# Side-chain replacements in a minibinder against a bacterial Roadblock/LC7 protein

A surface rich in alanine and serine offers a binder few large side chains to hold. The site studied here, on a bacterial Roadblock/LC7 domain-containing protein, combined such a helical surface with loops and a stretch of mixed acidic and hydrophobic residues.

Target sequence: MTDSRDVDSNKLNLQQHQAERIKAIIVRLHKELRANLVLLINRSGQPVVTVGNESDMDCVALASLAAANLAATDGLANVVGEKEFSVLVHQGRRHSLFISDLLKRFSLVVVFDASMSLGLVRYRCKRTGFLLEDVLRSFQHEEKPAPPPDHPHFSDEELEELLGNIGP

Starting minibinder, 67 residues: VKYMTKAELKRQVGGIAMQLVAAARRFFAENPGASDEEVEAVRAHVREVRDVTNGILARLDTLPPDN

Here is the predicted structure of the unmutated complex.
């Protein structure tokens, strides 16, 4: 009765263990940095794990804008031949923001007090990124079918018209 | 605390892609001698950002309205 070889039960247990490991890594980072918020998000800005003070922040806006901005800067690294994950740091008066790419599939977003040593933050977030990537390689986050678009988006035809009309 | 409406957030996300298109058009206009490889690299990057922002916009449409 202790053998968990049942296919459905074993699969659910493995996914739960992986999710718990990911959360534990993020909880540790949150504590080490005394961060206001730590998010792990996918490429469409959907939160996978959230730790910290959600009530003080617009987490939907933060996650959505973080994913979009990281994608924009990550492509620049590819153009100049860099293959490292992209990191964005925004320093504010009271809070600072650290955003990094993980496996081109996820983003780590950390909001922390502006008084924190940026060197310590970069070091801890880099270590955390390696730990998360190790777990995330085997983690099958649900792949949601893209919902039907309900508003004007850039179609392939529209994009090619805007860029192709410049020539060559 | 909510700092922006769903509509404003969608405009901001879509705006990132549009600003990149505008930057690409300026680059092409100012560099008519750019190689085919340079041009394609810029176009590929704009397409990738467009794909990400379209995905984000689709996800935002699944969220409840603000009110």
């Amino acid at each position: 009765m202790t053998d968990s070889r049942d296919v459905d039960s074993n699969k659910l247990n493995l996914q739960q263990h992986q999710a718990e490991r990911i959360k534990a890594i993020i909880v540790r980072l949150h504590k080490e940095l005394r961060a206001n918020l730590v998010l792990l998000i996918n490429r469409s800005g959907q939160p996978v794990v959230t730790v910290g003070n959600e009530s003080d922040m617009d987490c939907v806006a933060l996650a959505s804008l973080a994913a979009a901005n990281l994608a924009a800067t990550d492509g620049l690294a590819n153009v100049v031949g860099e293959k490292e994950f992209s990191v964005l740091v925004h320093q504010g008066r009271r809070h600072s923001l650290f955003i990094s790419d993980l496996l081109k599939r996820f983003s780590l977003v950390v909001v922390f007090d502006a008084s924190m040593s940026l060197g310590l933050v970069r070091y801890r977030c880099k270590r955390t990124g390696f730990l998360l990537e190790d777990v995330l390689r085997s983690f099958q986050h649900e792949e949601k079918p893209a919902p039907p678009p309900d508003h004007p988006h850039f179609s392939d035809e529209e994009l090619e018209e805007l860029l192709g009309n410049i020539g060559p | 605390v909510k700092y922006m409406t769903k509509a404003e957030l969608k405009r901001q996300v879509g705006g990132i892609a549009m600003q990149l298109v505008a930057a690409a058009r300026r680059f092409f206009a100012e560099n008519p001698g750019a190689s085919d490889e340079e041009v394609e690299a810029v176009r590929a990057h704009v397409r990738e950002v467009r794909d990400v922002t379209n995905g984000i916009l689709a996800r935002l449409d699944t969220l409840p309205p603000d009110n």

All structures were predicted, and every effect came from comparing computed interfaces rather than from measurement. Each step altered the best design so far, called the reference, and replacements always refer to the binder.

## The later turns of helix 2

The first step combined T53Y and G55Y. The predicted grip on the target loosened relative to the starting design. Both replacements put large aromatic rings in place of small residues, but neither design could be placed reliably on the target, so no contact explained the difference.

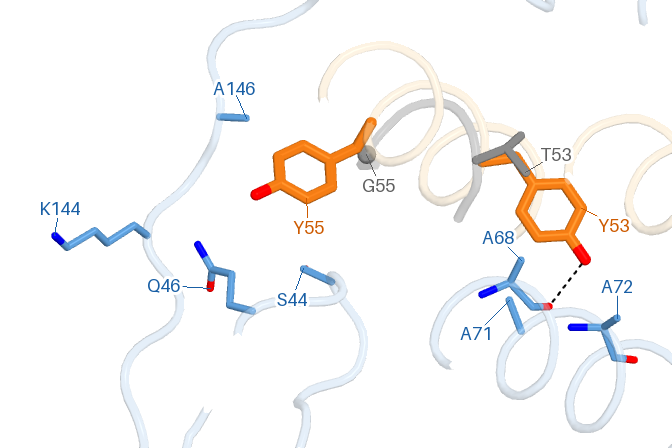
T53Y and G55Y, with old side chains in gray, new ones in orange and target residues, including Gln46, Ala68 and Ala71, in blue. Only one of the repeated predictions is pictured each time, with dashes for its possible hydrogen bonds; a bond that most other predictions lack is treated as absent in the text.

The next step paired L57F with R59N. Predicted binding far surpassed that of the starting design, and the binder now adopted a well-defined position. Its Asn59 lay against target Gln46 and formed a hydrogen bond with it, a natural pairing of two amides, while binder Phe57 had no consistent partner. The contacts pointed toward Asn59, but neither replacement was tested alone. Both were carried forward in the new reference.

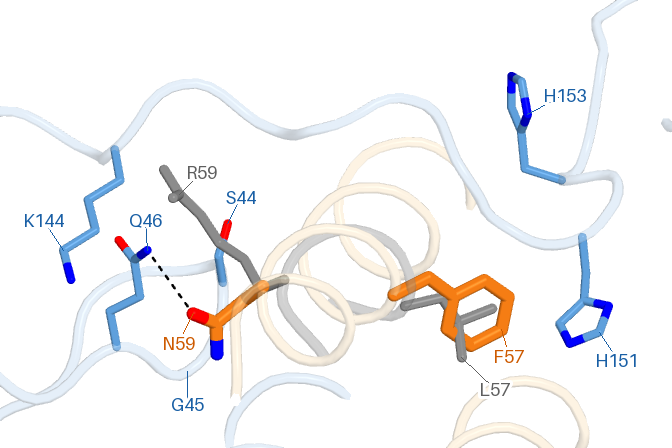
L57F and R59N with target Ser44, Gln46, His151 and His153.

## The N-terminal region and both helices

L9M, in helix 1, gave a weaker predicted hit than the reference. Binder Leu9 had rested on target Val60, Ala61, Ser64 and Leu65, whereas methionine reached only Val60 and Ala61. Branched leucine probably filled this patch better than a flexible, unbranched chain, and a new contact between binder Phe57 and target His153 did not compensate.

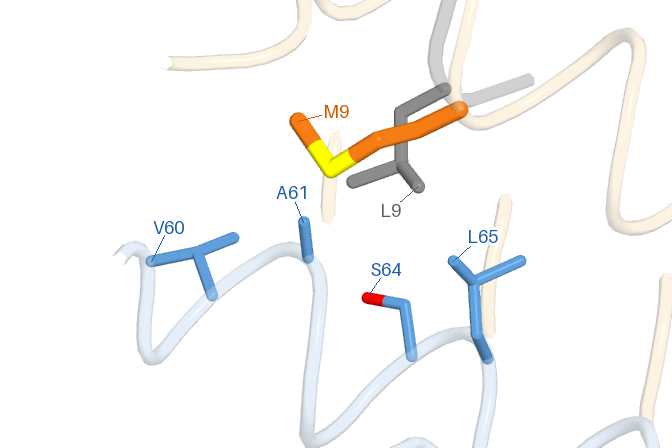
L9M with target Val60, Ala61, Ser64 and Leu65.

V1M, at the N-terminus, was tried with A41I in helix 2. The modelled grip loosened. Binder Val1 had lain against target Asp56 and Met57, but methionine only grazed that region, and position 41 had no stable contact in either form. Binder Arg50 also lost its hydrogen bond to the backbone of target Phe154. The cost could not be assigned to either replacement.

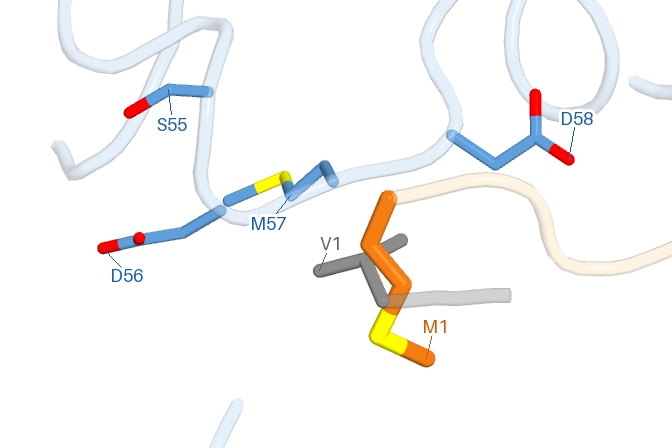
V1M with target Ser55, Asp56, Met57 and Asp58.

R25F in helix 1 was combined with I56N in helix 2. Computed binding trailed the reference by a wide margin, and the binder's placement became uncertain. Binder Arg25 had touched target Leu162 and Leu163 and donated a hydrogen bond to the Leu162 backbone, which a phenyl ring cannot do. Binder Ile56 had covered target Ser44, Ser64, Ala67 and Ala68, a patch that polar asparagine may have suited poorly. Either loss could have been responsible.

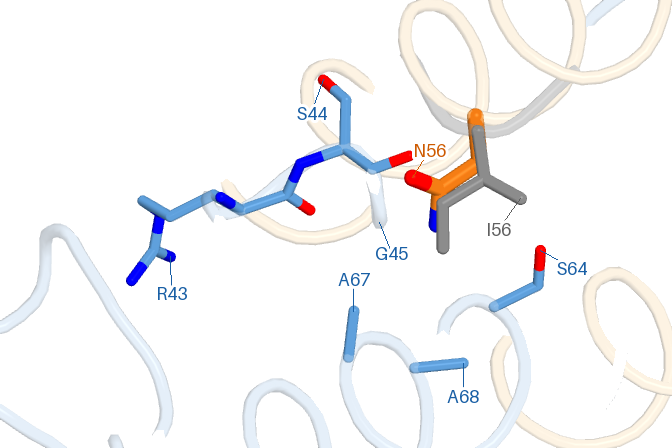
I56N, superimposed on the reference pose, with target Ser44, Ser64, Ala67 and Ala68.

The binder with A24E, in helix 1, was predicted to be a much weaker hit. Its Ala24 had just brushed target Leu163, and glutamate made only a glancing contact with target Gly75. Meanwhile, binder Arg50 lost its hydrogen bonds to the backbone of target Phe154 and Ser155. An added negative charge near the target's acidic stretch may have disturbed this side of the interface.

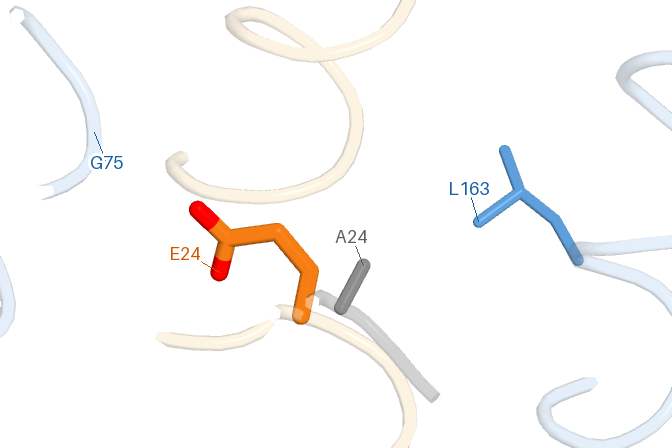
A24E with target Gly75 and Leu163.

A41D and T62I altered opposite ends of helix 2. The predicted grip loosened greatly. Binder Thr62 had touched target Pro147, whereas isoleucine found no lasting partner, and binder Ala58 parted from target Ala146. Position 41 again made no steady contact. Aspartate favors helices less than alanine does, but the contacts alone did not explain so large a decline.

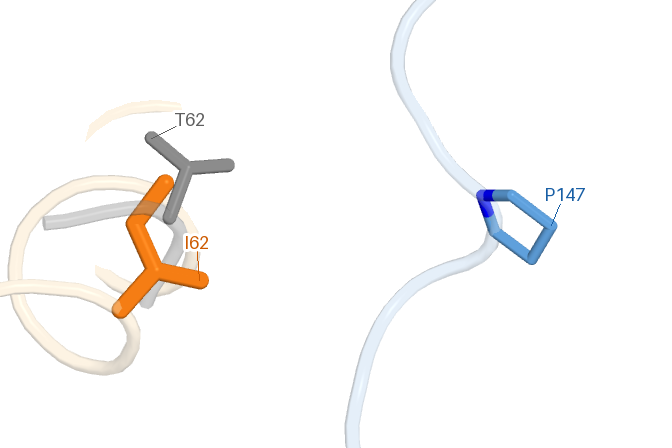
T62I with target Pro147.

## The face opposite the target's alanine-rich helix

With H45Y in helix 2, predicted binding fell behind the reference. Binder His45 had formed hydrogen bonds to the backbone of target Ala72 and Gly75. Tyrosine touched both residues and also target Asp74, but kept only the bond to Ala72. The compact imidazole, with its two nitrogens, seemed better matched to this backbone than a longer ring bearing one hydroxyl.

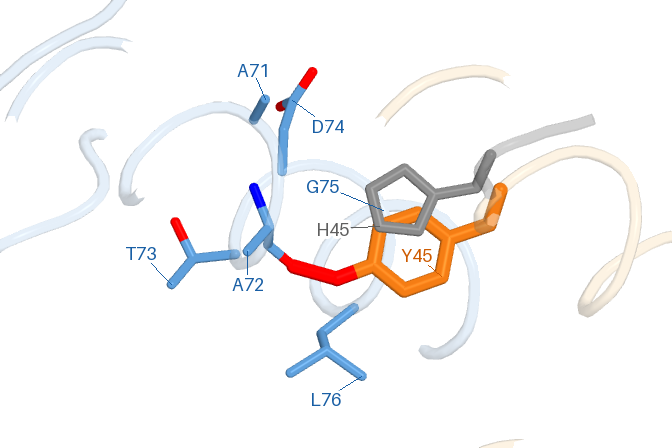
H45Y with target Ala72, Asp74 and Gly75.

I16W and F28W, both in helix 1, produced a much weaker predicted hit with no dependable placement. Binder Ile16 had contacted target Ala68, and binder Phe28 had contacted target Ile166. Tryptophan may have been too bulky at one or both sites, but the step did not separate them.

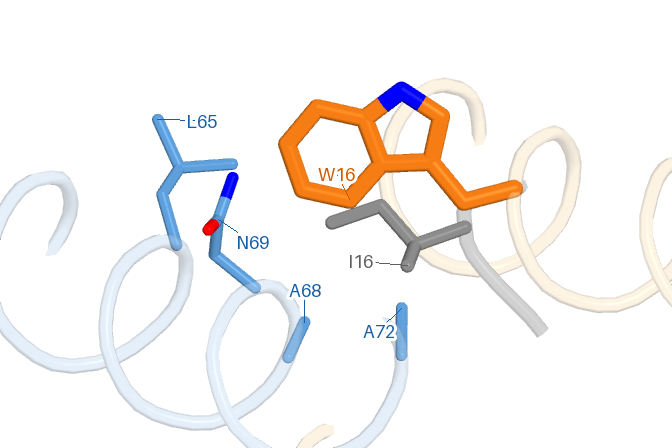
I16W with target Leu65, Ala68, Asn69 and Ala72.

I56R was then made alone in helix 2. The computed grip loosened sharply, and the binder no longer had a well-defined position. Arginine brought a long, charged chain to where isoleucine had fitted against the target's serines and alanines. Together with the earlier asparagine variant, this suggested that position 56 needed a compact, nonpolar side chain.

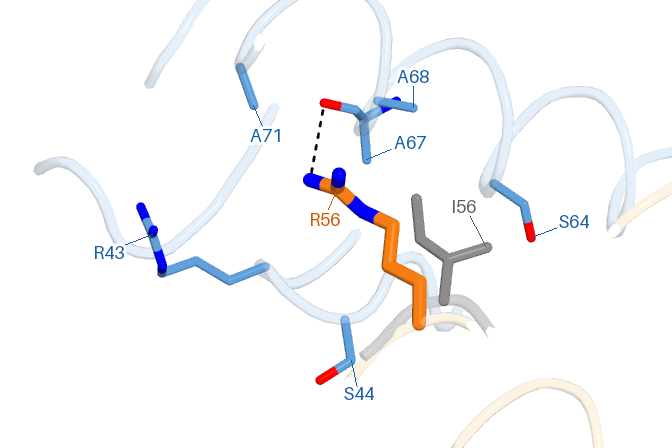
I56R with target Arg43, Ser44, Ser64, Ala67 and Ala68.

I16A shortened a side chain in helix 1. Modelled binding fell far below that of the reference. Alanine lost the contact that isoleucine had made with target Ala68, and binder His45 no longer rested on target Ala72. Because a target alanine projects so little, the binder probably had to supply the reach.

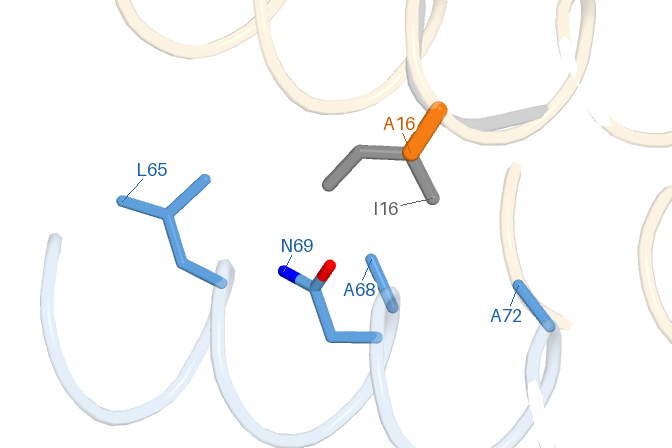
I16A with target Leu65, Ala68, Asn69 and Ala72.

The binder carrying I16P and F28L was a weaker hit in the prediction. Its Pro16 touched target Ala68 and Asn69, and its Leu28 retained the contact with target Ile166, but binder His45 lost both packing and a hydrogen bond at target Ala72. Proline can distort a helix, which may have shifted the interface. Keeping contact with Ala68 might explain why the decline was smaller than with alanine.

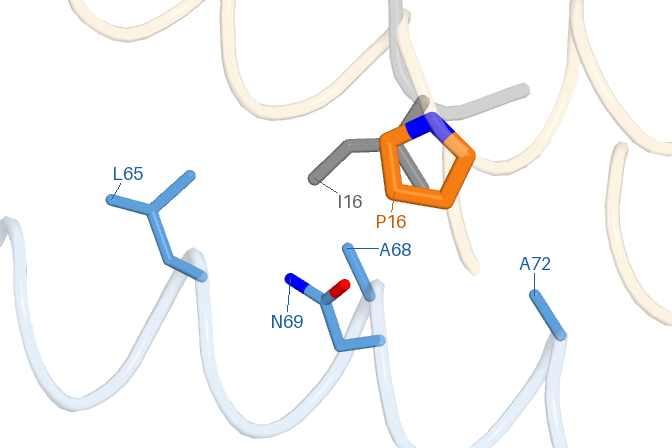
I16P with target Leu65, Ala68, Asn69 and Ala72.

## The middle of helix 1 and the interface rim

A17Y placed an aromatic ring in helix 1. The predicted grip tightened, and this variant became the reference. Both alanine and tyrosine touched target Phe154, but binder Asn54 now reached target Pro152 and formed a hydrogen bond to the backbone of target His153, which binder Phe57 also contacted. Some packing was lost, including that of binder Val46 on target Leu159. The larger side chain may have helped seat the target loop around Phe154.

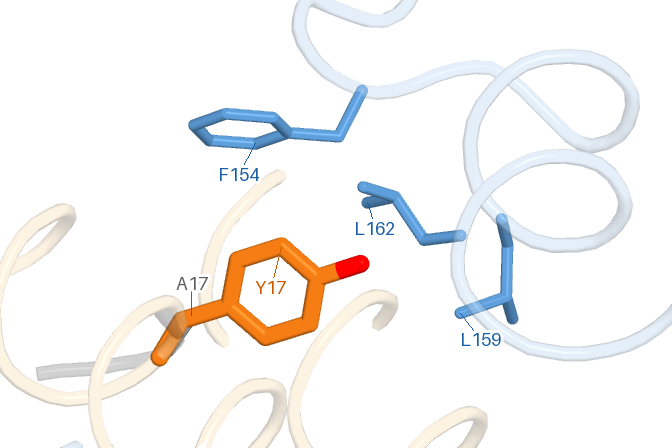
A17Y with target Phe154, Leu159 and Leu162.

Y17L was next combined with L20Q, one helical turn away. Computed binding surpassed that of the reference, and both replacements were carried forward. Binder Leu17 kept the contact with target Phe154, while binder Gln20 settled against target Ala72, which leucine had only skimmed. Glutamine's longer reach plausibly closed that gap. Binder Val46 and Arg50 gained contact with target Leu159, although binder Asn54 gave up the interactions acquired in the previous step.

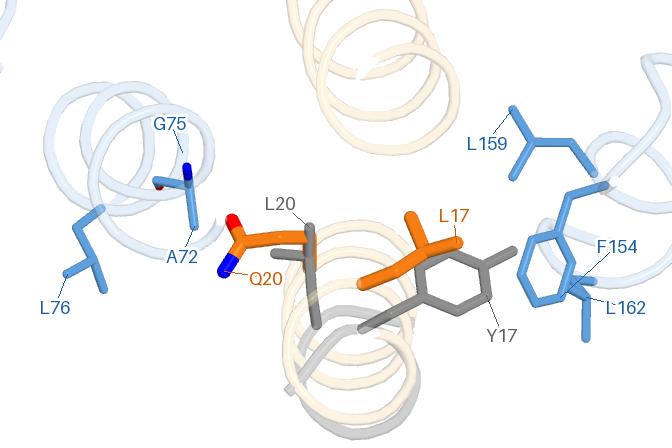
Y17L and L20Q with target Ala72, Gly75, Phe154 and Leu159.

M4R in the N-terminal loop, together with L60I in helix 2, gave a much weaker predicted hit. Binder Met4 had lain on target Ala61 while its backbone formed a hydrogen bond to target Asp58. Arginine held neither interaction, and binder Val1 and Tyr3 lost contact with target Asp56 and Asp58, respectively. Position 60 made only marginal contact before and after. Release of the loop was the likelier cause, although M4R was not tested alone.

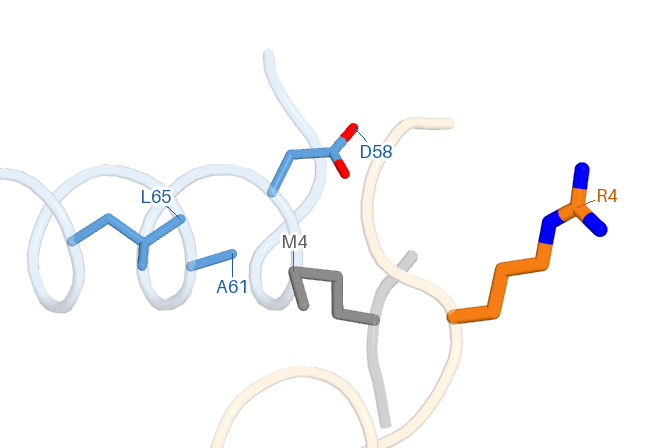
M4R with target Asp58, Ala61 and Leu65.

L17Y restored tyrosine to helix 1, now alongside binder Gln20. The modelled grip neither tightened nor loosened appreciably, and the reference kept Leu17. Tyrosine touched target Leu159 as well as Phe154, and binder Asn54 regained its hydrogen bond to target His153, but binder Val46 and Arg50 lost Leu159. These exchanges apparently balanced, which implied that the earlier gain from Y17L with L20Q came mainly from glutamine.

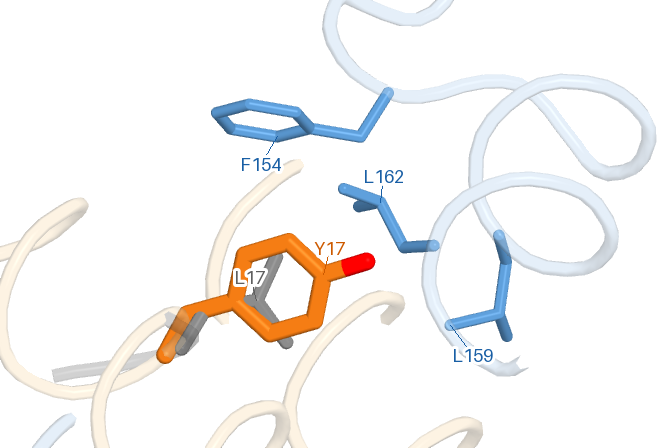
L17Y with target Phe154, Leu159 and Leu162.

## The interface as a whole

The best design carried A17L, L20Q, L57F and R59N. It was predicted to bind far better than the starting design, through a confidently modelled interface.

Final sequence: VKYMTKAELKRQVGGILMQQVAAARRFFAENPGASDEEVEAVRAHVREVRDVTNGIFANLDTLPPDN

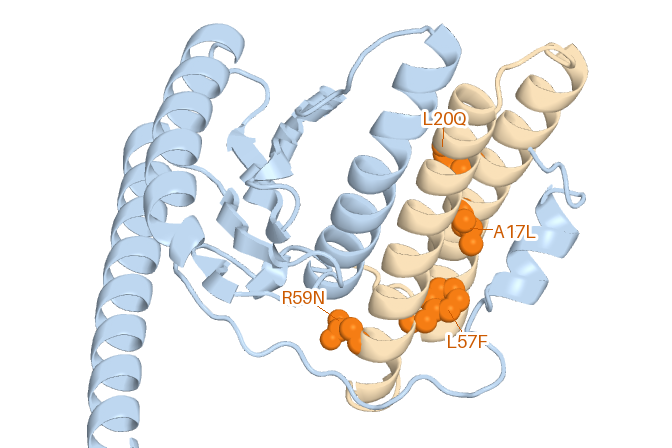
The final complex, with the target in pale blue, the binder in pale orange and side chains that differ from the start as orange spheres.

Along the target's alanine-rich helix, the predictions favored branched, nonpolar side chains at binder positions 9, 16 and 56, with histidine at 45 for backbone hydrogen bonding and glutamine at 20 to reach target Ala72. Against target Phe154, binder position 17 did better with tyrosine than with alanine, and leucine served about as well as tyrosine.

Support for binder Met4, Phe57 and Asn59 came only from paired replacements. In the final model, Met4 anchored the N-terminal loop, Phe57 met target Phe154, and Asn59 bonded to target Gln46. Salt bridges joined binder Arg43 to target Glu160, binder Arg50 to target Asp156, and binder Glu48 to target Arg43, although no step tested them directly.

The predictions disfavored arginine at binder position 56, glutamate at 24, alanine at 16, methionine at 9 and tyrosine at 45. Overall, they favored closely fitting aliphatic side chains over the target's small residues, bordered by polar groups able to reach its backbone and loops.